Target, a response regulator from Streptomyces: MTAPLVPPAVPGGPLRVLICDDNTMLRTALGDVIEAQPDLVLAGSAADAAEAIRLATVERPHVVVLDVRFPGGGPYTAEQILRAVPGARVLAFSAYGDQGPRSEMAAVGVAGYLVKGITNAQLLAEVRALGAQAFRAT

Starting binder, a 75-residue minibinder: PLTREEREREDVPLYAHAGRRHAEGPRPDPEDLEFYIRLLRRMRERFRDDERLARELEELIRFLEARLRRERAAA

Predicted structure:
Amino acid sequence: MTAPLVPPAVPGGPLRVLICDDNTMLRTALGDVIEAQPDLVLAGSAADAAEAIRLATVERPHVVVLDVRFPGGGPYTAEQILRAVPGARVLAFSAYGDQGPRSEMAAVGVAGYLVKGITNAQLLAEVRALGAQAFRAT
Amino acid sequence: PLTREEREREDVPLYAHAGRRHAEGPRPDPEDLEFYIRLLRRMRERFRDDERLARELEELIRFLEARLRRERAAA
């Protein structure tokens, strides 16, 4: 007996997004932005690594928007999510523009890196681009 | 190690700068202006005991609101 897995994204279906940031003001505001998009759905939001890993495992989001400063470690959280849900794509959303944090996140398999303060259009474009890549068999 | 409050505070200048730059641009998106206004209002309330920051955020919010009104009147 196999528990149902979250089905792969289908053409025209909503992209499932998990937001991971302990800043409640920003997490709430970004959740509202996601929910306003007809092609996106907020699969959950998390304030620390343990919650993020648990929600990613259960909800199997297409895209995880992940704060680099995230409690428990942004790179650690990204690595654990990708081990548990290899089809998911992680987008770092960071206060830091520096080479070091970018390189560290890239090393654990993060698929994109945006700096906080960009427009919502830029964030949504990257979420959609990564979401199109999620759970691809080939 | 930074506390949650300290991490939240580090986000304020990033979004204040982003909001100002967007509002000063040639054709700001009204939905983005609304996002910045709502987020900065939450930040002002969160840090209301920091009187200098709260006043700076209040001034910025009023600037963004005025720009949003102009964009909507021109639509």
């Amino acid at each position: 007996m196999t528990a149902p897995l979250v089905p792969p994204a289908v053409p025209g279906g909503p992209l499932r997004v998990l937001i991971c940031d302990d800043n409640t003001m920003l997490r709430t505001a970004l959740g509202d932005v996601i929910e306003a998009q007809p092609d996106l759905v907020l699969a959950g939001s998390a304030a620390d690594a343990a919650e993020a890993i648990r929600l990613a495992t259960v909800e199997r989001p297409h895209v995880v928007v992940l704060d680099v400063r995230f409690p428990g470690g942004g790179p650690y959280t990204a690595e654990q999510i990708l081990r548990a849900v290899p089809g998911a794509r992680v987008l770092a959303f960071s206060a830091y523009g520096d080479q070091g944090p970018r390189s560290e996140m890239a090393a654990v398999g993060v698929a994109g890196y945006l700096v906080k303060g960009i427009t919502n259009a830029q964030l949504l474009a990257e979420v959609r681009a990564l979401g199109a890549q999620a759970f691809r068999a080939t | 190690p930074l506390t949650r409050e300290e991490r939240e505070r580090e986000d304020v200048p990033l979004y204040a700068h982003a909001g100002r730059r967007h509002a000063e641009g040639p054709r700001p998106d009204p939905e983005d202006l609304e996002f910045y206004i709502r987020l900065l209002r939450r930040m002002r309330e969160r840090f209301r005991d920091d009187e200098r920051l709260a006043r700076e955020l209040e001034e910025l919010i009023r600037f963004l609101e005025a720009r949003l009104r102009r964009e909507r009147a021109a639509a």

The target site includes a largely hydrophobic helical surface (M25, L26, A29, L30, V33), an acidic cluster (D21, D22, D67), and loops bearing N23, R69, A95, Y96, K116, G117 and T119. The binder meets it with helices 1 and 2. All structures and outcomes here are computed, and none is measured in a lab.

Each trial mutates the best design so far and is compared with it. Residues are the binder's unless marked as the target's.

## Trial 1

Problem: D11 in helix 1 bonds with target N23 and K116, and L14 packs on target A95. R42 in helix 2 touches target M25 and T28 and pairs with target D32. How does D11E+L14I+R42L affect recognition?

Solution: Predicted recognition suffers greatly. No reliable pose emerges, so contacts cannot single out a cause.

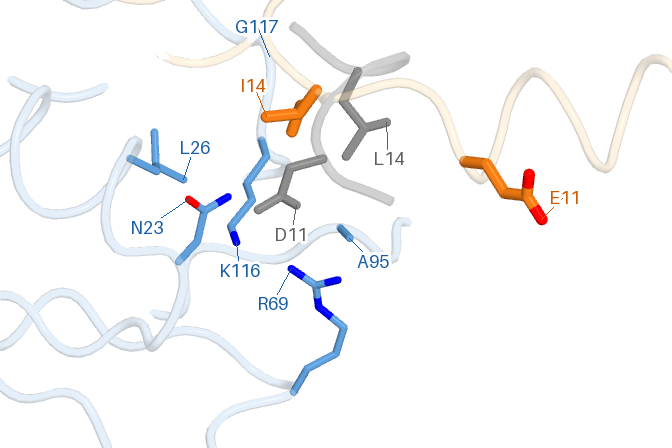
L14I and D11E overlaid on the earlier pose near target N23, A95 and K116, with old side chains gray, new ones orange and target residues blue. These views use one predicted model apiece and draw its polar contacts as dashes; the discussion ignores those that don't recur across predictions.

## Trial 2

Problem: M43 in helix 2 rests on target M25. Does L14I+R42L+M43F enhance binding?

Solution: No, predicted binding falls sharply, again without a settled pose. Both setbacks share L14I and R42L.

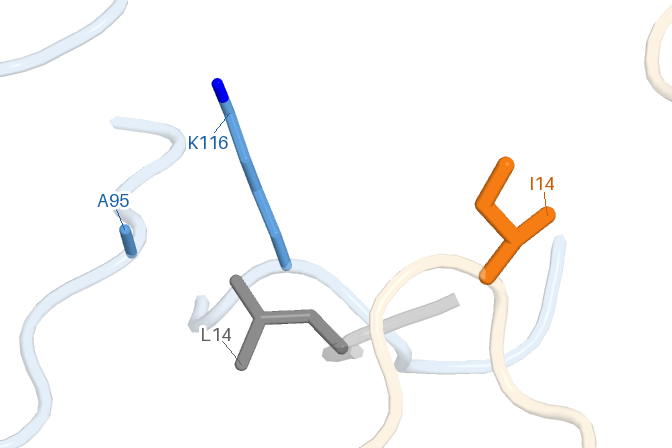
L14I overlaid on the earlier pose, with target A95 and K116.

## Trial 3

Problem: Does D11E+R42L+M43F, at those same sites facing target K116 and M25, help or hurt?

Solution: It helps in the model and is carried forward. E11 keeps its bonds to target N23 and K116. L42 gives up the salt bridge but still packs on target M25 and T28, while F43 covers target N23 as well as M25. More hydrophobic cover for that methionine may help, though no mutation is isolated. Suspicion for the earlier setbacks falls on L14I.

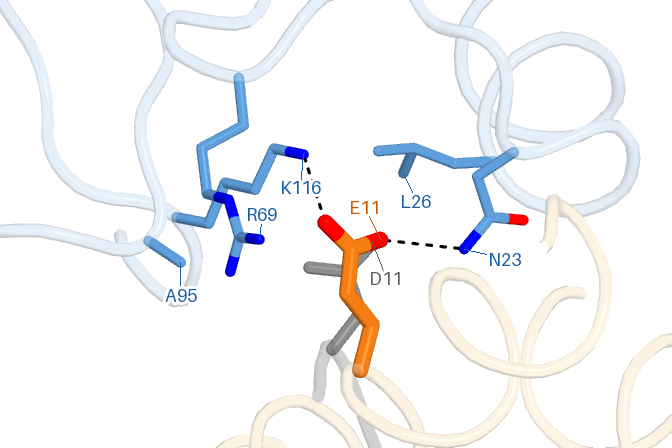
D11E with target N23, R69 and K116.

## Trial 4

Problem: R4 in helix 1 lies near the like-charged target R27, L14 now touches target A95 and K116, and loop residue G25 has no steady contact. Does R4K+L14I+G25E lose affinity?

Solution: Yes, much predicted affinity is lost, and the pose is uncertain. L14I is present again, though losing a flexible loop glycine could also matter.

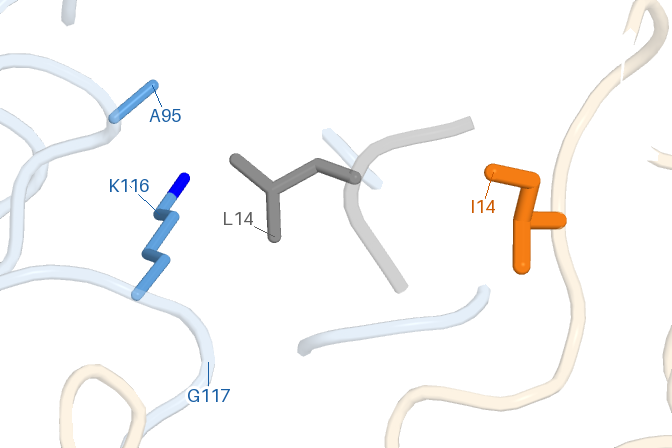
L14I overlaid on the earlier pose, with target A95, K116 and G117.

## Trial 5

Problem: What does R4K+L14I do to recognition when G25 is left alone?

Solution: Predicted recognition still suffers greatly, with no dependable pose. G25E is therefore not needed for the drop.

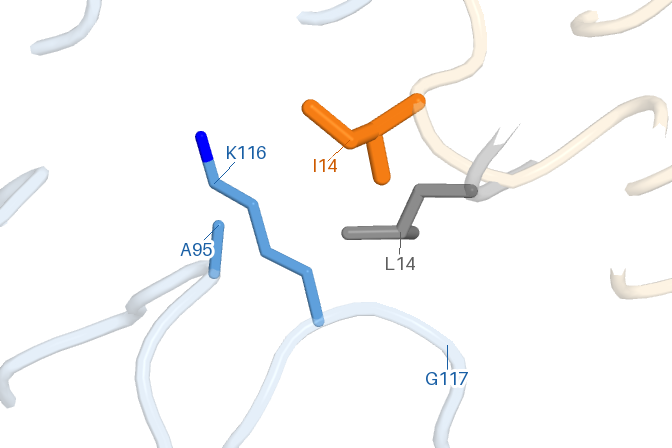
L14I beside target A95, K116 and G117, superimposed on the earlier pose.

## Trial 6

Problem: P1 makes no steady contact, and H22 in helix 1 lies near target T119. Does P1S+L14I+H22Q enhance binding?

Solution: No, modelled binding is far weaker and the pose unresolved. Isoleucine branches close to the backbone and suits helices less than leucine, which may matter in this setting.

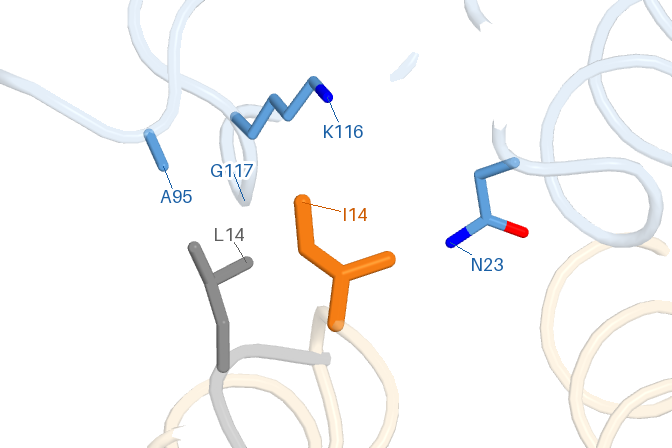
L14I overlaid on the earlier pose, with target N23, A95 and K116.

## Trial 7

Problem: In helix 2, R38 pairs with target D32, L39 packs on target M25, L26 and A29, and L42 on target M25 and T28. Does R38K+L39K+L42F help or hurt?

Solution: It hurts badly in the prediction, leaving no clear pose. L39K is a plausible cause, since it puts a charge against a hydrophobic surface.

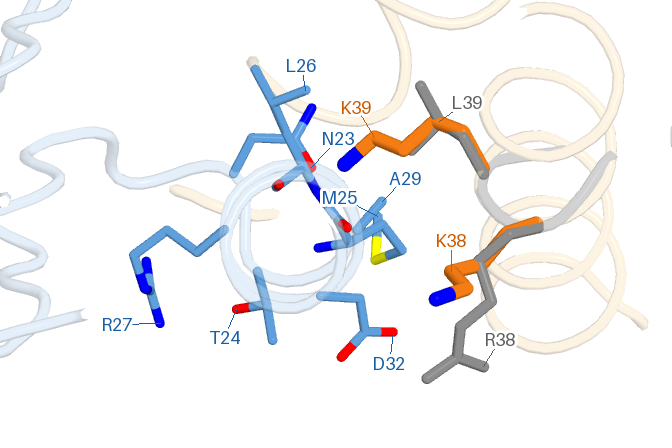
L39K and R38K overlaid on the earlier pose, with target M25, L26, A29 and D32.

## Trial 8

Problem: P13 has no steady target contact but sits in helix 1 beside L14, which touches target A95 and K116. Does P13A+L14I lose affinity?

Solution: No, it gains predicted affinity, and both mutations are kept. I14 touches the same residues, A13 makes no steady contact, and R4 gains a salt bridge with target D22. Proline disrupts a helix's backbone hydrogen bonding, so replacing it probably lets this helix accommodate isoleucine. A mutation's effect can depend on its neighbour.

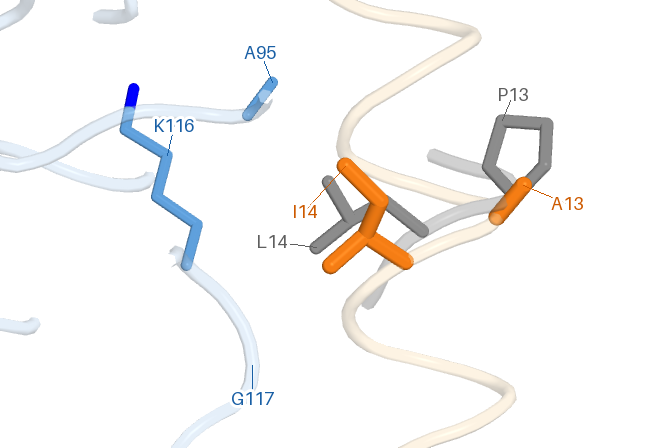
L14I and P13A with target A95, K116 and G117.

## Trial 9

Problem: E11 bonds with target N23, R69 and K116 but lies near the acidic target D21 and D67. F63 in helix 3 has no steady contact. How does E11R+F63Y affect recognition?

Solution: Computed recognition suffers greatly. R11 forms salt bridges with target D21, D22 and D67, yet loses the hydrogen bond to target N23 and brings a positive charge beside target K116. Y63 stays off the interface, so the charge reversal is the likelier cause. New salt bridges need not repay those lost.

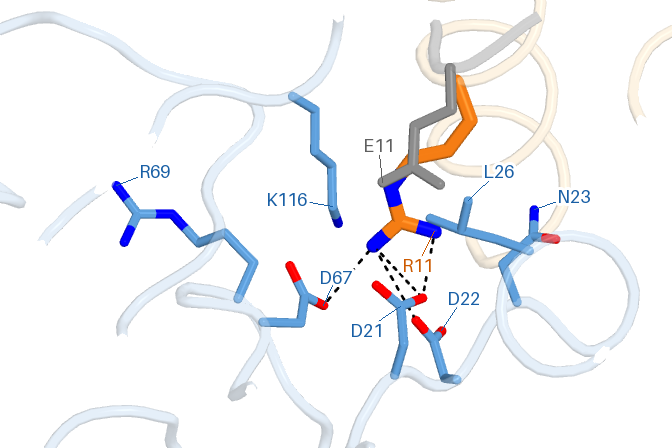
E11R with target D21, D22, D67 and K116.

## Trial 10

Problem: Near E11 and its partner, target K116, A18 packs on target G117. Binder D32 in helix 2 touches target T119 and bonds to the backbone of target N120. Does E11K+A18S+D32Y enhance binding?

Solution: No, predicted binding drops steeply and no firm pose is found. This fits a penalty for positive charge at position 11, although the other mutations also alter contact residues.

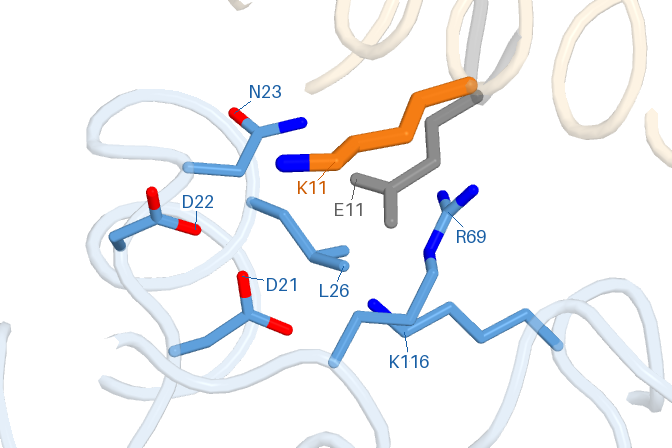
E11K overlaid on the earlier pose, with target D21, N23 and K116.

## Trial 11

Problem: Y36 in helix 2 only grazes target G117, I118 and T119. With E11 and binder D32 placed as before, does E11R+D32N+Y36F help or hurt?

Solution: It hurts greatly in the model, and the pose shifts. N32 retains the backbone bond to target N120, and F36 just brushes target G117. R11 again joins the acidic cluster while facing target K116, strengthening the case against it.

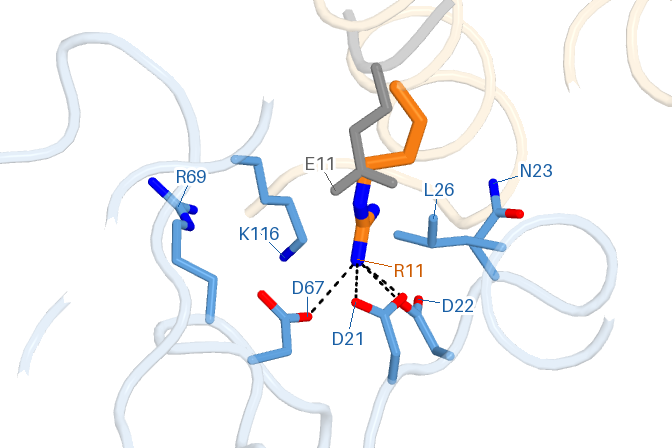
E11R with target D21, D22, D67 and K116.

## Trial 12

Problem: I14 packs on target A95 and K116. In helix 2, F35 spans target A29, L30, V33 and N120, and L39 covers target M25, L26 and A29. Does I14V+F35I+L39W lose affinity?

Solution: Yes, predicted affinity falls a long way, with no trustworthy pose. All three remain hydrophobic, so shape probably matters: V14 and I35 may leave gaps, while W39 may crowd the surface.

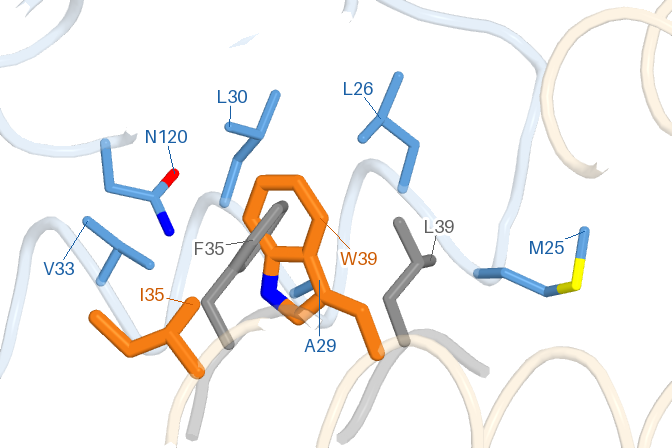
L39W and F35I overlaid on the earlier pose, with target M25, L26, A29 and V33.

## Trial 13

Problem: G19 in helix 1 and L40 in helix 2 make no steady contact, and H22 only skims target T119. What does G19A+H22Q+L40F do to recognition?

Solution: Predicted recognition improves, and all three are carried forward. Their own contacts are unchanged and do not explain the gain. Elsewhere, F35 reaches target L26 and binder D32 adds a hydrogen bond to target N120. Alanine may steady the helix, and F40 may adjust the binder's internal packing.

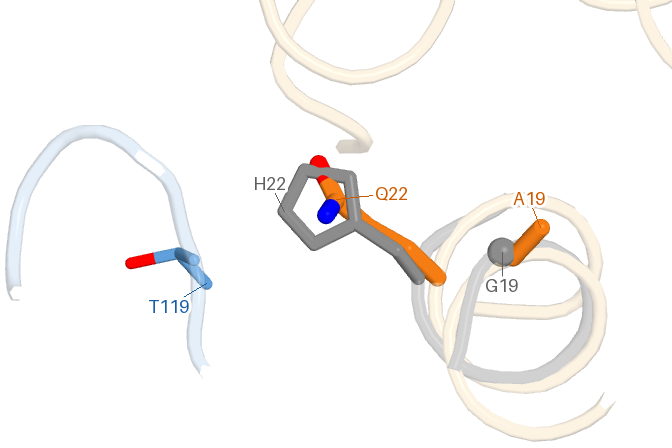
H22Q and G19A with target T119.

## Trial 14

Problem: I14 touches target A95 and K116, Y15 beside it packs on target L26, K116 and G117, and R38 pairs with target D32. Does I14F+Y15Q+R38N enhance binding?

Solution: No, computed binding is much reduced. F14 keeps the same partners and N38 hydrogen-bonds to target D32, but Q15 scarcely reaches the target, and E11 loses its bond to target N23. Removing the aromatic ring at position 15 is a likely contributor.

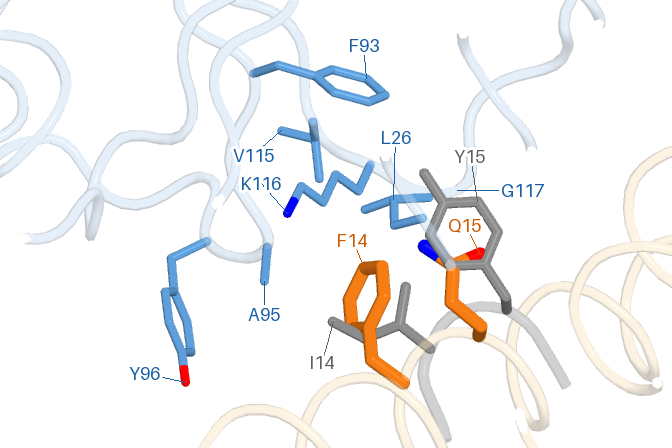
I14F and Y15Q with target L26, A95, K116 and G117.

## Trial 15

Problem: E11 bonds with target N23 and K116, while L39 and L42 flank target M25. Does E11M+L39M+L42M help or hurt?

Solution: It is predicted to hurt greatly. M39 and M42 preserve the leucines' contacts, whereas M11 packs on target L26 and K116 without either polar bond. That loss may outweigh any relief from repulsion by the acidic cluster.

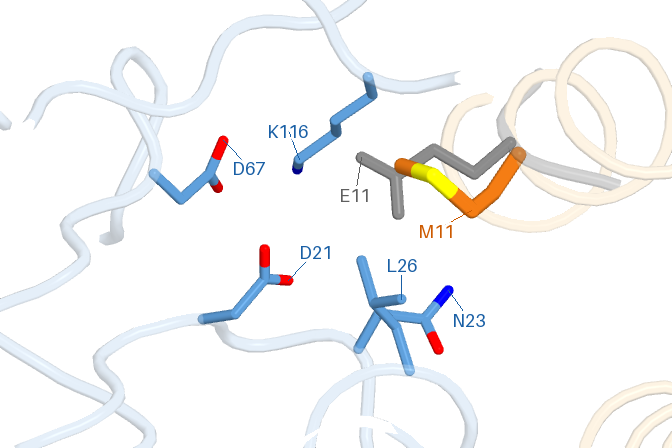
E11M with target N23, L26 and K116.

## Trial 16

Problem: Loop residue L2 grazes target R69, Y15 packs on target L26, K116 and G117, and F43 on target N23 and M25. Does L2M+Y15F+F43M lose affinity?

Solution: No, predicted affinity is about the same, and the best design so far stays. F15 keeps the tyrosine's contacts, suggesting the hydroxyl is dispensable. M43 still covers target M25, and M2 remains peripheral.

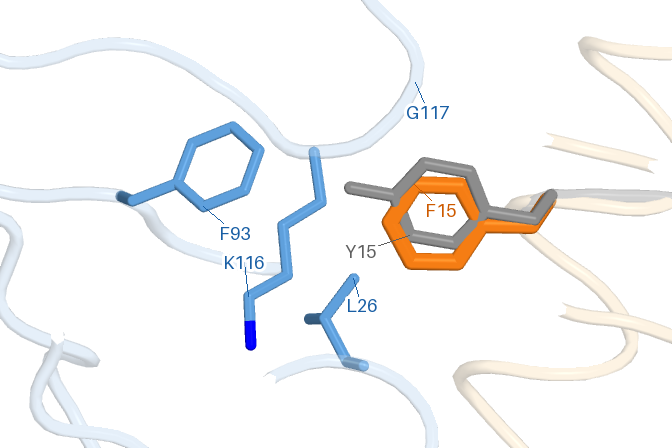
Y15F with target L26, K116 and G117.

## Trial 17

Problem: E10 in helix 1 pairs with target R69 and hydrogen-bonds to target Y96. In helix 2, E31 brushes target N120 and R38 pairs with target D32. How does E10L+E31Y+R38A affect recognition?

Solution: Modelled recognition suffers. L10 only packs on target Y96, Y31 adds little, and A38 loses contact. The missing polar bonds probably account for the decline.

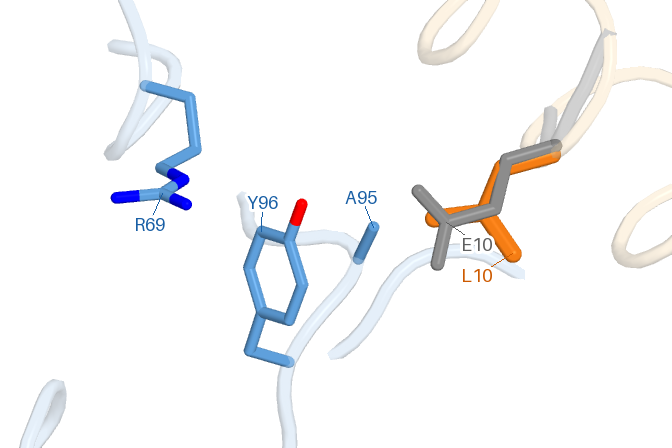
E10L with target R69, A95 and Y96.

## Trial 18

Problem: E8 in helix 1 packs on target M25, and E11 bonds with target N23 and K116. Does E8N+E11L enhance binding?

Solution: No, predicted binding is reduced. N8 trades its packing for a hydrogen bond to target N23, and L11 rests on target N23 and L26. As with M11, the salt bridge to target K116 disappears, along with E10's to target R69, which may explain the loss.

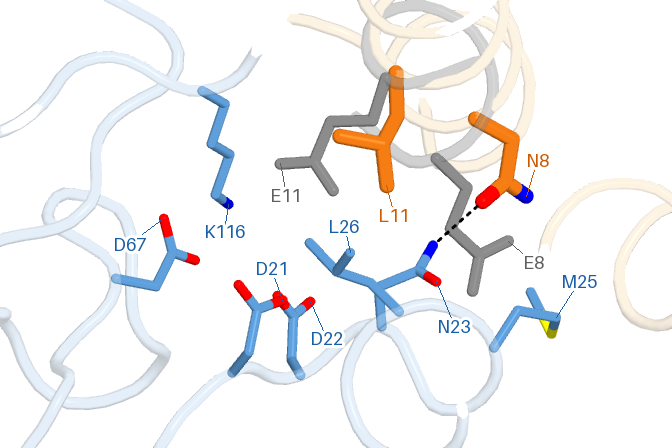
E11L and E8N with target N23, M25, L26 and K116.

## What the target wants

The best design overall comes from trial 13 and is predicted to bind far better than the start. It carries D11E+P13A+L14I+G19A+H22Q+L40F+R42L+M43F.

Final binder: PLTREEREREEVAIYAHAARRQAEGPRPDPEDLEFYIRLFRLFRERFRDDERLARELEELIRFLEARLRRERAAA

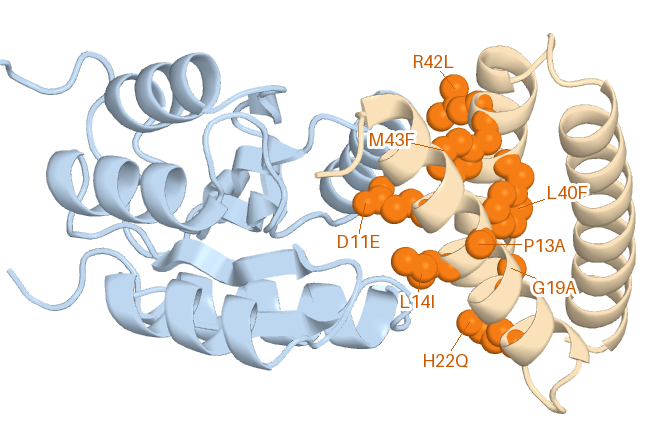
The final complex, with the target pale blue, the binder pale orange and the mutated side chains as orange spheres.

On helix 1, the predictions favor an acidic residue at position 11 for target N23 and K116, despite the nearby aspartates. They also favor E10 for target R69 and Y96, and an aromatic ring at 15 against target L26, K116 and G117. Isoleucine at 14 suits target A95 when alanine replaces P13. R4 and R7 pair with target D22.

On helix 2, they favor fitted hydrophobic side chains over the target's M25 to V33 surface: F35, L39, L42, and phenylalanine or methionine at 43. At the edges, R38 pairs with target D32, and binder D32 bonds to target N120.

The predictions disfavor positive or hydrophobic residues at 11, proline just before I14, glutamine at 15, lysine or tryptophan at 39, and removing the charges at 10 and 38 together. Because every trial combines mutations, these single-position preferences remain inferences.